# Variants of a minibinder against a CoA-binding domain-containing protein

The target is a CoA-binding domain-containing protein from Deinococci.

Target sequence: MNDQELRAYLSQAKTIAVLGAHKDPSRPAHYVPRYLREQGYRVLPVNPRFQGEELFGEEAVASLLDLKEPVDILDVFRPPSALMDHLPEVLALRPGLVWLQSGIRHPEFEKALKEAGIPVVADRCLMVEHKRLFRGPLPL

Starting binder sequence: SNFMKEAYDIYMDFFFSALEEDDEKEALEIAEEAIKLFFGGSAEEFKKRFEEEFPKPDYLRKLRKLLH

Co-folded model of the target and the binder:
Amino acid sequence: MNDQELRAYLSQAKTIAVLGAHKDPSRPAHYVPRYLREQGYRVLPVNPRFQGEELFGEEAVASLLDLKEPVDILDVFRPPSALMDHLPEVLALRPGLVWLQSGIRHPEFEKALKEAGIPVVADRCLMVEHKRLFRGPLPL
Amino acid sequence: SNFMKEAYDIYMDFFFSALEEDDEKEALEIAEEAIKLFFGGSAEEFKKRFEEEFPKPDYLRKLRKLLH
Repeated sequence: MNDQELRAYLSQAKTIAVLGAHKDPSRPAHYVPRYLREQGYRVLPVNPRFQGEELFGEEAVASLLDLKEPVDILDVFRPPSALMDHLPEVLALRPGLVWLQSGIRHPEFEKALKEAGIPVVADRCLMVEHKRLFRGPLPL
Repeated sequence: SNFMKEAYDIYMDFFFSALEEDDEKEALEIAEEAIKLFFGGSAEEFKKRFEEEFPKPDYLRKLRKLLH
């Protein structure tokens, strides 16, 4: 996916679900979603460990199946070994784009999403790419 | 570039979470992938770096049980 396509997805998106969101501010699964909320996205945290807790202004849910609204981007902070277990719920959700964070890729999972017509970005940080595409690298 | 550091930090957070939940199967799978990605396949280098960065006795005991 080229930069023009990425800009289009990121500028049009309103709602980002975060699979594997974390409450510890020192973790990427916390500070990346916090950044996205600061950019104006509605950020929906998904992690059974934190079900019922408030994160990013929203109540965390246990599963993607508990989400009650369309999701433009699914931002994934889960190890590659867990991705196939999530595949049925990701397909049921049908997000506009699946984003696998830095170091996360799974050829079988990615192939299944592409065959279902769901675009995938893998092995990249959404916060870093958003800063690069809209605000440039720091310092400007 | 900060990309390899970003990936490494994410994997170590996964590994910590699995250890804290006592999910030994997931912890082992995460460690095996991290060893491939960041340590050239050397479990010994992974253990050494972990012991240097995270010298908490409970985590070290869990690490040794997992990767002995």

All structures and changes in binding are computed predictions, and none has been checked by measurement.

## D13Y

Binder D13, in helix 1, rests against target R27. Replacing it with tyrosine lowers predicted affinity, so the starting design remains the incumbent, the best design so far. Y13 hydrogen-bonds to the backbone of target G20 and lies against H22, R27 and A29. However, binder S17 loses its hydrogen bond to target R27, and binder E20 its salt bridge to the same arginine. The ring probably disrupts more than it contributes.

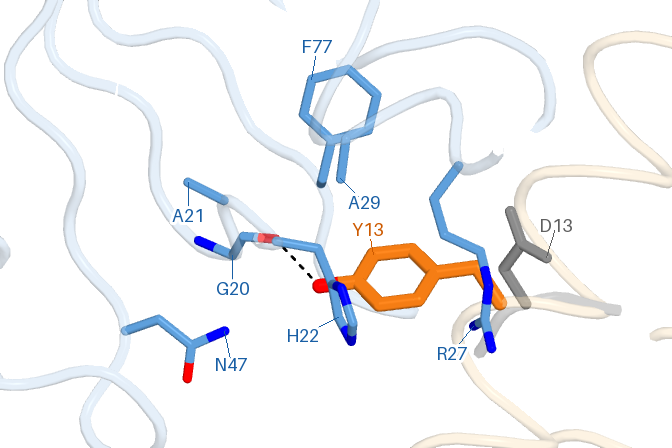
D13Y, with the old side chain in gray, the new one in orange and target residues, including G20, H22, R27 and A29, in blue. In every panel, a dashed line is a polar contact in that particular model; the discussion ignores those that don't recur across predictions.

## A7D+D13N+D23G

In helix 1, binder A7 touches target S102 and binder D13 touches target R27, while the binder's loop residue D23 has no stable contact. This candidate is predicted to grip the target far less firmly than the incumbent. Its bound position is too uncertain to assign contacts. A carboxylate replacing the small methyl group of A7 could be costly to bury, but that mutation is not tested alone.

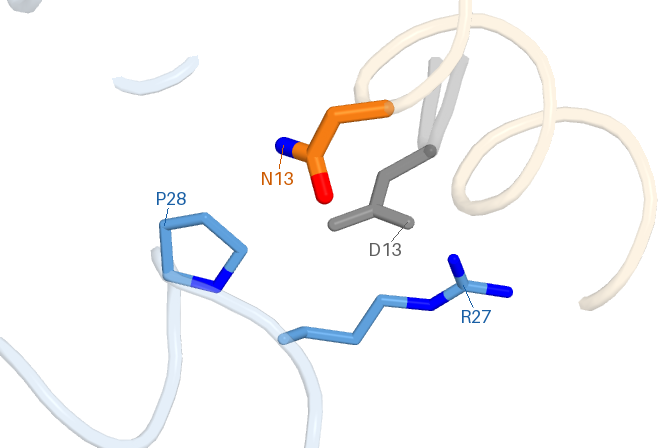
D13N beside target R27 and P28.

## A7D+F14M+E51L

Binder A7 meets target S102, binder F14 lies against target F77, R78, P79 and I104, and binder E51, in helix 3, makes no lasting contact. The predicted verdict is greatly reduced binding. No reliable complex emerges. Either a new charge at position 7 or the exchange of a flat aromatic ring for flexible methionine could be responsible, and an effect of E51L cannot be excluded.

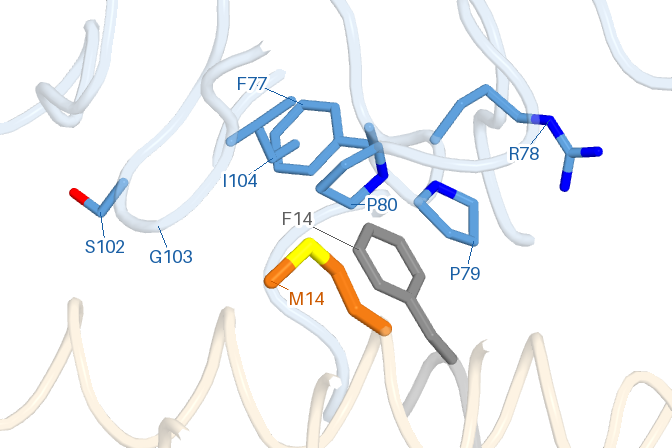
F14M among target residues including F77, R78, P79 and I104.

## A7D+Y11L+F14M

Along with binder A7 and F14, this candidate alters Y11, which leans on target P80 and G103 and hydrogen-bonds to the G103 backbone. The modelled association is much weaker than in the incumbent. The binder cannot be placed with confidence. Removing aromatic rings from helix 1 plausibly strips away much of its packing surface, though that effect cannot be separated from A7D.

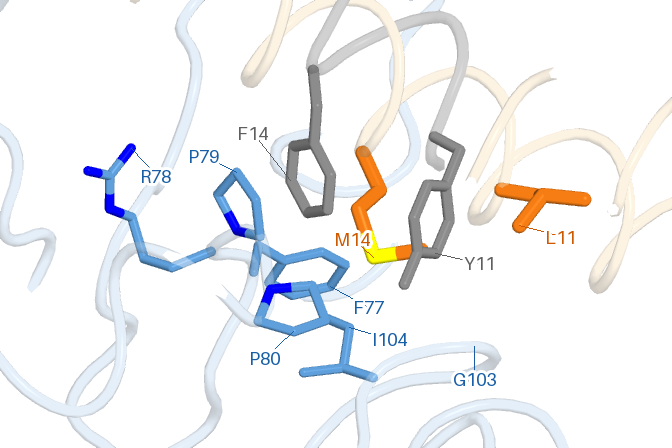
F14M and Y11L with target F77, R78, P79, P80, G103 and I104.

## I10Y

Binder I10, in the middle of helix 1, sits among target P28, F77, Q101 and S102. With tyrosine there, computed binding shows a large loss relative to the incumbent. No dependable bound structure is available to explain it. Since isoleucine already has close neighbours, the likeliest reading is that a long, rigid ring does not fit.

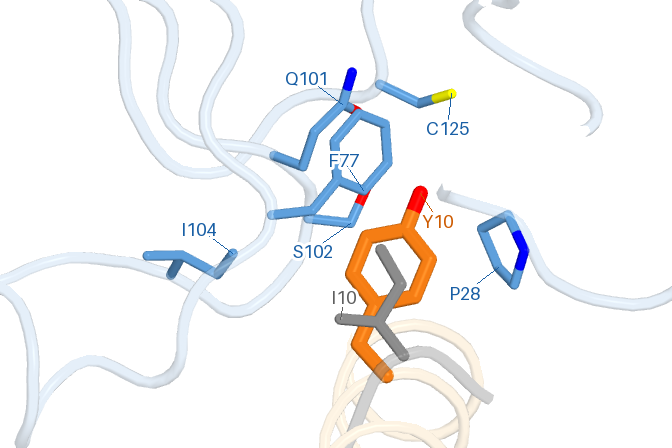
I10Y with target residues including P28, F77, Q101 and S102.

## A7D+E21D+A43F

Binder A7 contacts target S102, binder E21 lies against target R49 in a salt bridge, and binder A43, in helix 3, has no persistent contact. The predicted effect on binding is strongly negative, and the starting design stays. The new contacts are unresolved. Every candidate so far with A7D fares very poorly, which casts suspicion on it without isolating it. The shorter binder D21 might also struggle to reach target R49.

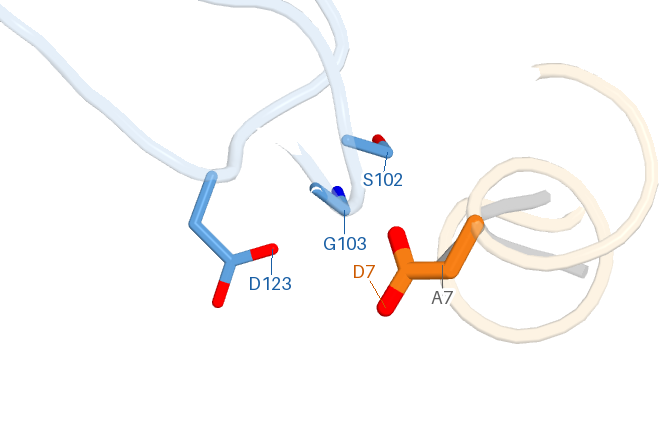
A7D near target S102, G103 and D123.

## F3K+I10N

Binder F3, at the start of helix 1, touches target S102 and D123, and binder I10 touches target P28, F77, Q101 and S102. Predicted affinity rises sharply, and this candidate becomes the incumbent.

Binder K3 rests on target D123 and hydrogen-bonds to its backbone. Binder N10 stays against target P28 and F77 and adds a hydrogen bond to the S102 backbone. Polar side chains may suit these loops because they satisfy backbone groups that hydrophobic ones merely cover, and lysine also complements the acidic D123. Each mutation's share of the gain is unknown.

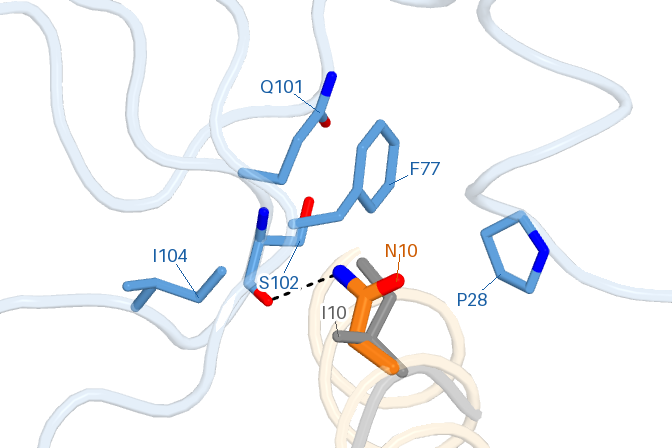
I10N with target P28, F77, Q101, S102 and I104.

## Y11N

Binder Y11 covers target P80 and G103 and hydrogen-bonds to the G103 backbone. Y11N yields a binder expected to hold the target less firmly than the incumbent. N11 keeps no stable contact. Asparagine can form hydrogen bonds, but it appears too short to reach this loop and has no ring to lay against the proline.

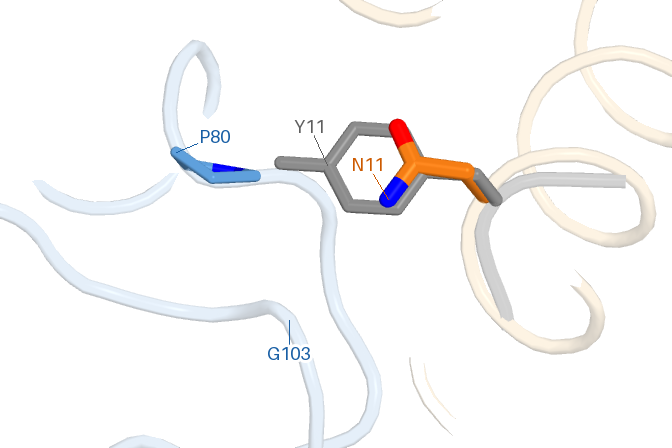
Y11N opposite target P80 and G103.

## K3F+F14L

Binder K3 hydrogen-bonds to the backbone of target D123, and binder F14 spans target F77, R78, P79 and I104. The computed verdict is much reduced binding. The restored F3 only grazes target R124, and L14 retains target R78 and P79 but not F77 or I104. Binder E6 also loses its hydrogen bond to target S102. New packing by binder D13, F16 and E26 apparently cannot compensate, and either mutation may contribute to the loss.

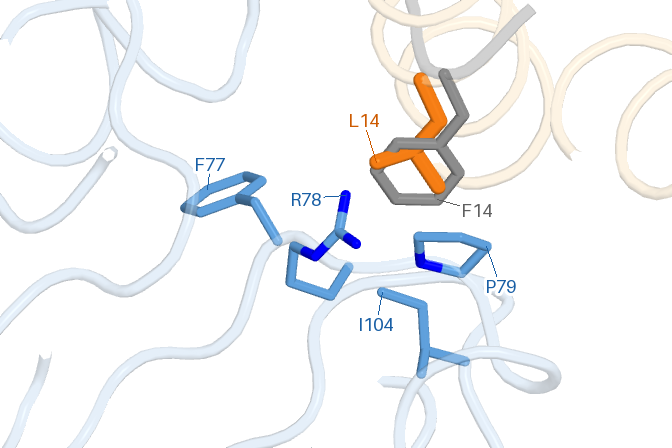
F14L with target F77, R78, P79 and I104.

## D13Y on the F3K+I10N background

In the incumbent, binder D13 both touches target R27 and forms a salt bridge with it. With tyrosine here, the predicted association is far weaker. Y13 again reaches the backbone of target G20 and lies against H22, R27 and A29, but R27 loses its salt bridges to binder D13 and E20. The additional ion pair given up at position 13 may explain why the same mutation now costs more.

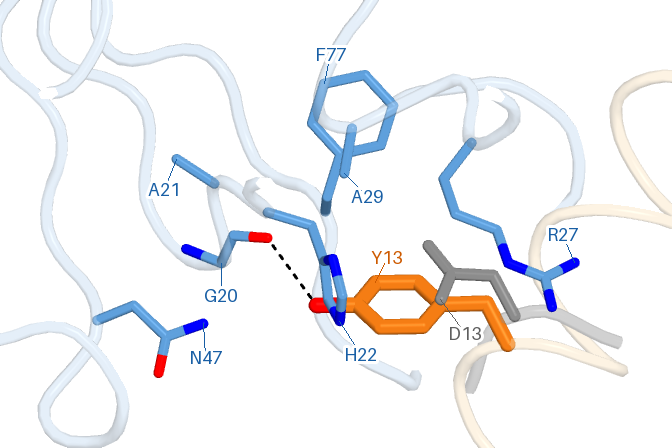
D13Y with target residues including G20, H22, R27 and A29.

## D13N

This candidate replaces binder D13, the salt-bridge partner of target R27, with a neutral amide of similar size. Predicted binding is roughly at parity with the incumbent, which is retained. N13 touches R27 and hydrogen-bonds to it, while binder D9 and F16 gain contact with target P28 and R27, respectively. A negative charge therefore seems dispensable here, and D13N alone is unlikely to explain the earlier loss with A7D+D13N+D23G.

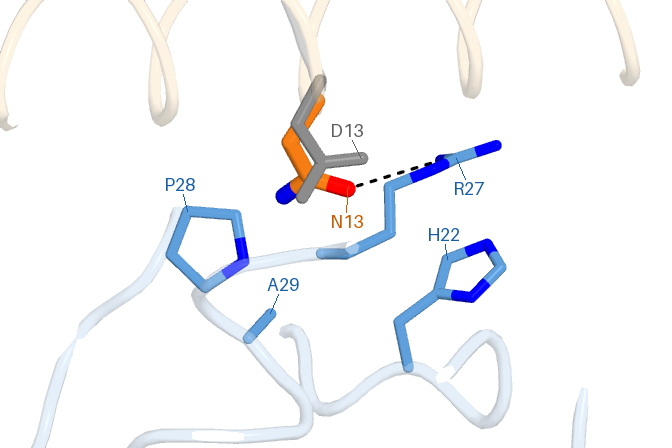
D13N with target H22, R27, P28 and A29.

## E6R

Binder E6, in helix 1, hydrogen-bonds to target S102, and arginine reverses its charge. The modelled effect on binding is positive, and E6R joins the incumbent. R6 gives up that hydrogen bond and settles against target C125 and V128. Its long side chain probably reaches a nonpolar patch that glutamate misses. A positive charge may also be better suited to the neighbourhood of target D123.

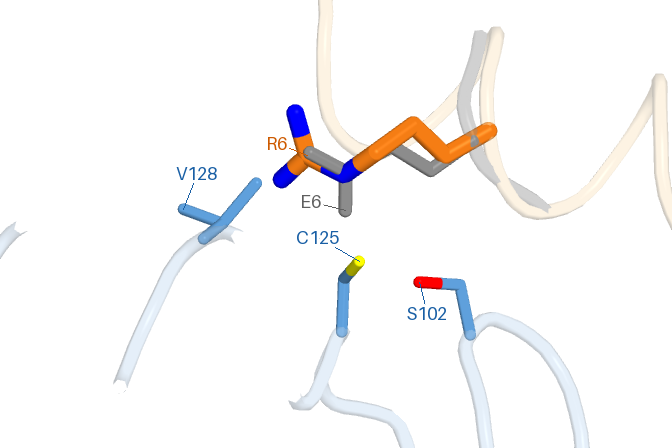
E6R with target S102, C125 and V128.

## K3V+N10H+E20D

Binder K3 now forms a salt bridge with target D123. Binder N10 touches target F77 and hydrogen-bonds to the S102 backbone, and binder E20 pairs with target R27 and R49. Predicted affinity falls for this candidate. V3 has no steady partner, H10 touches target P28, F77, Q101 and S102 without the hydrogen bond, and D20 reaches only target R49. Binder A7 also leaves target S102. Lost polar interactions probably outweigh the added packing, though no single mutation can be blamed.

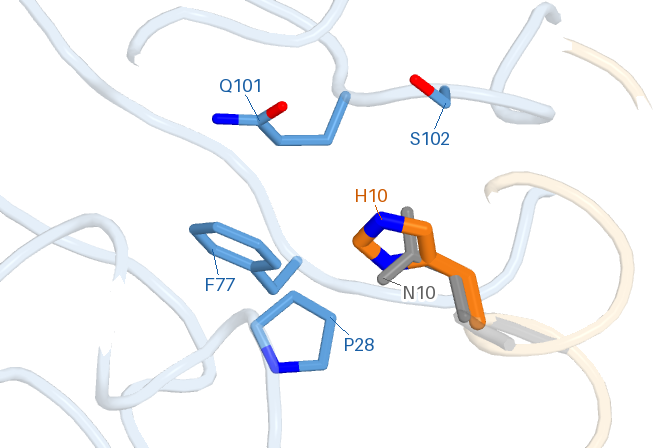
N10H with target P28, F77, Q101 and S102.

## D13S

Binder D13 currently lies against target R27, with a backbone hydrogen bond between them. D13S yields a binder predicted to grip more firmly, and it becomes the incumbent. S13 keeps the backbone hydrogen bond and also bonds to R27 through its side chain, while binder N10 regains contact with target P28. With tyrosine unfavourable and asparagine about neutral, a small polar residue seems best able to engage the arginine without crowding it.

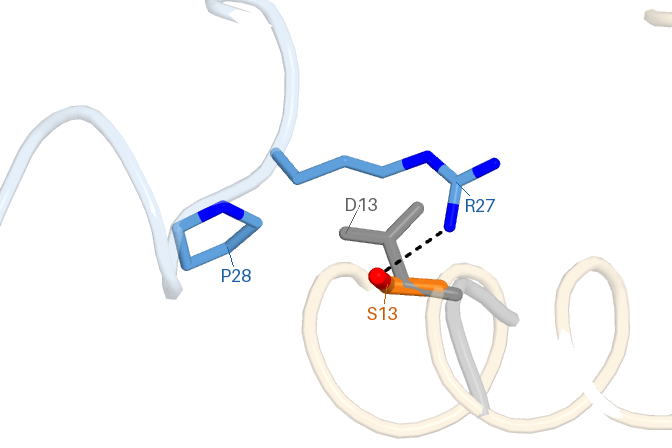
D13S beside target R27 and P28.

## E20W+E26D

Binder E20 forms salt bridges with target R27 and R49, and binder E26, in helix 2, does so with target R78. The predicted verdict is sharply reduced binding. W20 merely brushes R49, and D26 has no consistent contact. Binder E21 and E29 also lose their packing against target R49 and S81, respectively. The arginines probably require both the charge and the reach of glutamate, although the mutations are not separated here.

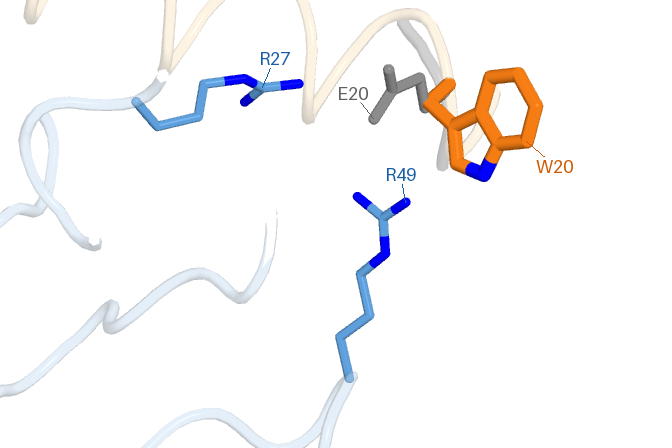
E20W with target R27 and R49.

## E20Q

Glutamine preserves the length of binder E20 but removes the charge that pairs with target R27 and R49. The computed association is weaker than in the incumbent. Q20 still hydrogen-bonds to these arginines and rests against R49. Because the partners stay the same, the loss suggests that charge itself matters at position 20, unlike at position 13.

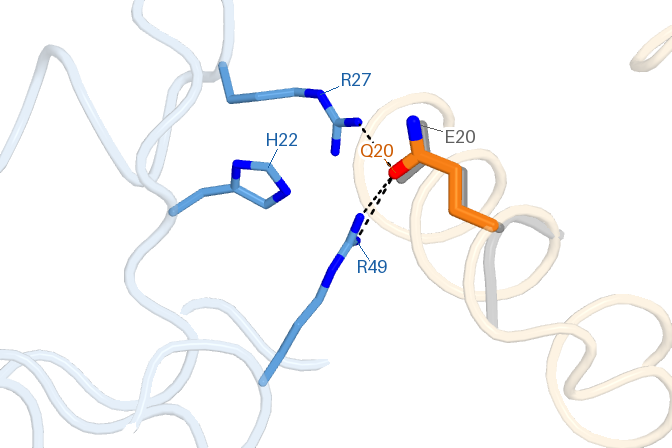
E20Q with target H22, R27 and R49.

## I30A

Binder I30, in helix 2, sits against target P79. Trimming it to alanine gives a loss in predicted binding relative to the incumbent. A30 no longer holds contact with the target, although binder S17 and E29 gain hydrogen bonds to target H22 and S81, respectively. These apparently do not make up for the missing nonpolar cover over the proline.

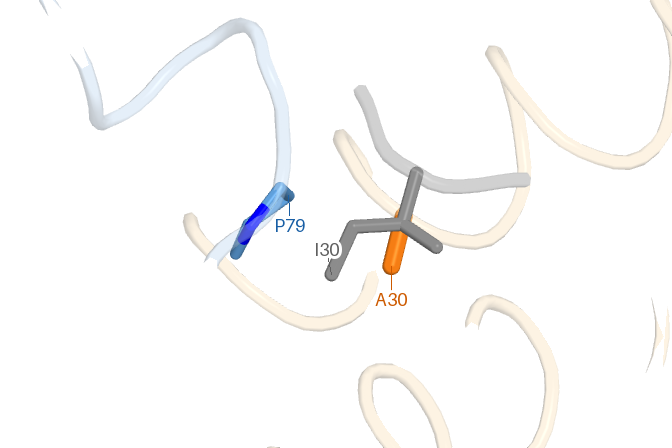
I30A opposite target P79.

## F16L+I30V+E52K

Binder F16 touches target R27, binder I30 touches target P79, and binder E52, in helix 3, has no stable contact. The predicted effect on binding is positive, and this candidate replaces the incumbent. L16 and V30 keep the same partners, and K52 still has none. Binder E20 and E26 gain packing against target R49 and P79, respectively. Smaller hydrophobic side chains may let the helices settle closer, but the contacts do not show which mutation matters or whether E52K plays a part.

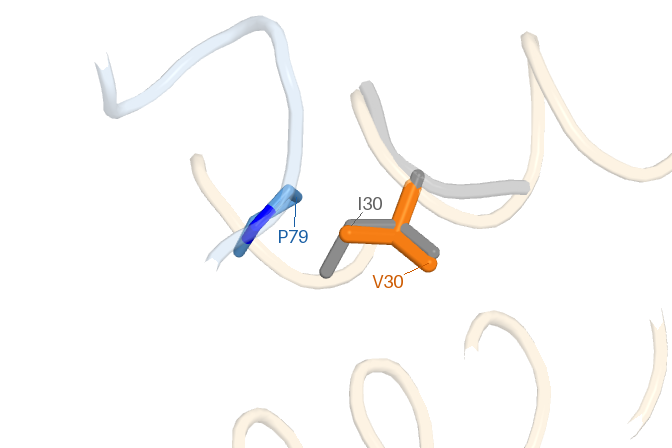
I30V opposite target P79.

## F3K+E6R+I10N+D13S+F16L+I30V+E52K

The best design overall carries these mutations. It is predicted to bind far better than the starting design, and its interface is modelled with confidence.

Final binder sequence: SNKMKRAYDNYMSFFLSALEEDDEKEALEVAEEAIKLFFGGSAEEFKKRFEKEFPKPDYLRKLRKLLH

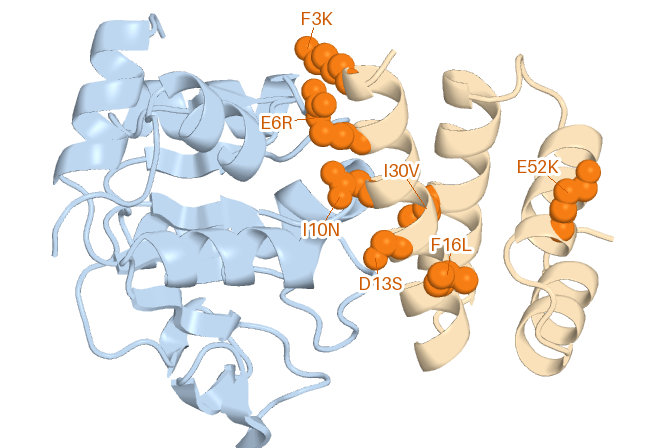
The final complex, with the target in pale blue, the binder in pale orange and side chains that differ from the start as orange spheres.

## What the target wants from a binder

The predictions favour a helix 1 with an aromatic centre flanked by polar residues. Binder Y11 covers target P80 and G103, and binder F14 covers target F77, R78, P79 and I104. Beside them, the favoured residues are compact: alanine at position 7, asparagine at 10 for the backbone of target S102, and serine at 13 for target R27. Long, basic side chains suit positions 3 and 6, the former meeting target D123 and the latter target C125 and V128.

The target's arginines are best matched by glutamates, with binder E20 and E21 serving the R27 and R49 region and binder E26 serving R78. The evidence for charge is clearest at position 20. Position 30 appears to need a hydrophobic side chain large enough to reach target P79, such as valine or isoleucine.

The predictions argue against tyrosine at binder positions 10 and 13, asparagine at 11, neutralising E20 and alanine at 30. Aspartate at 7, non-aromatic replacements for F14 and shortening the interface glutamates also look unfavourable, though that evidence comes only from combined mutations.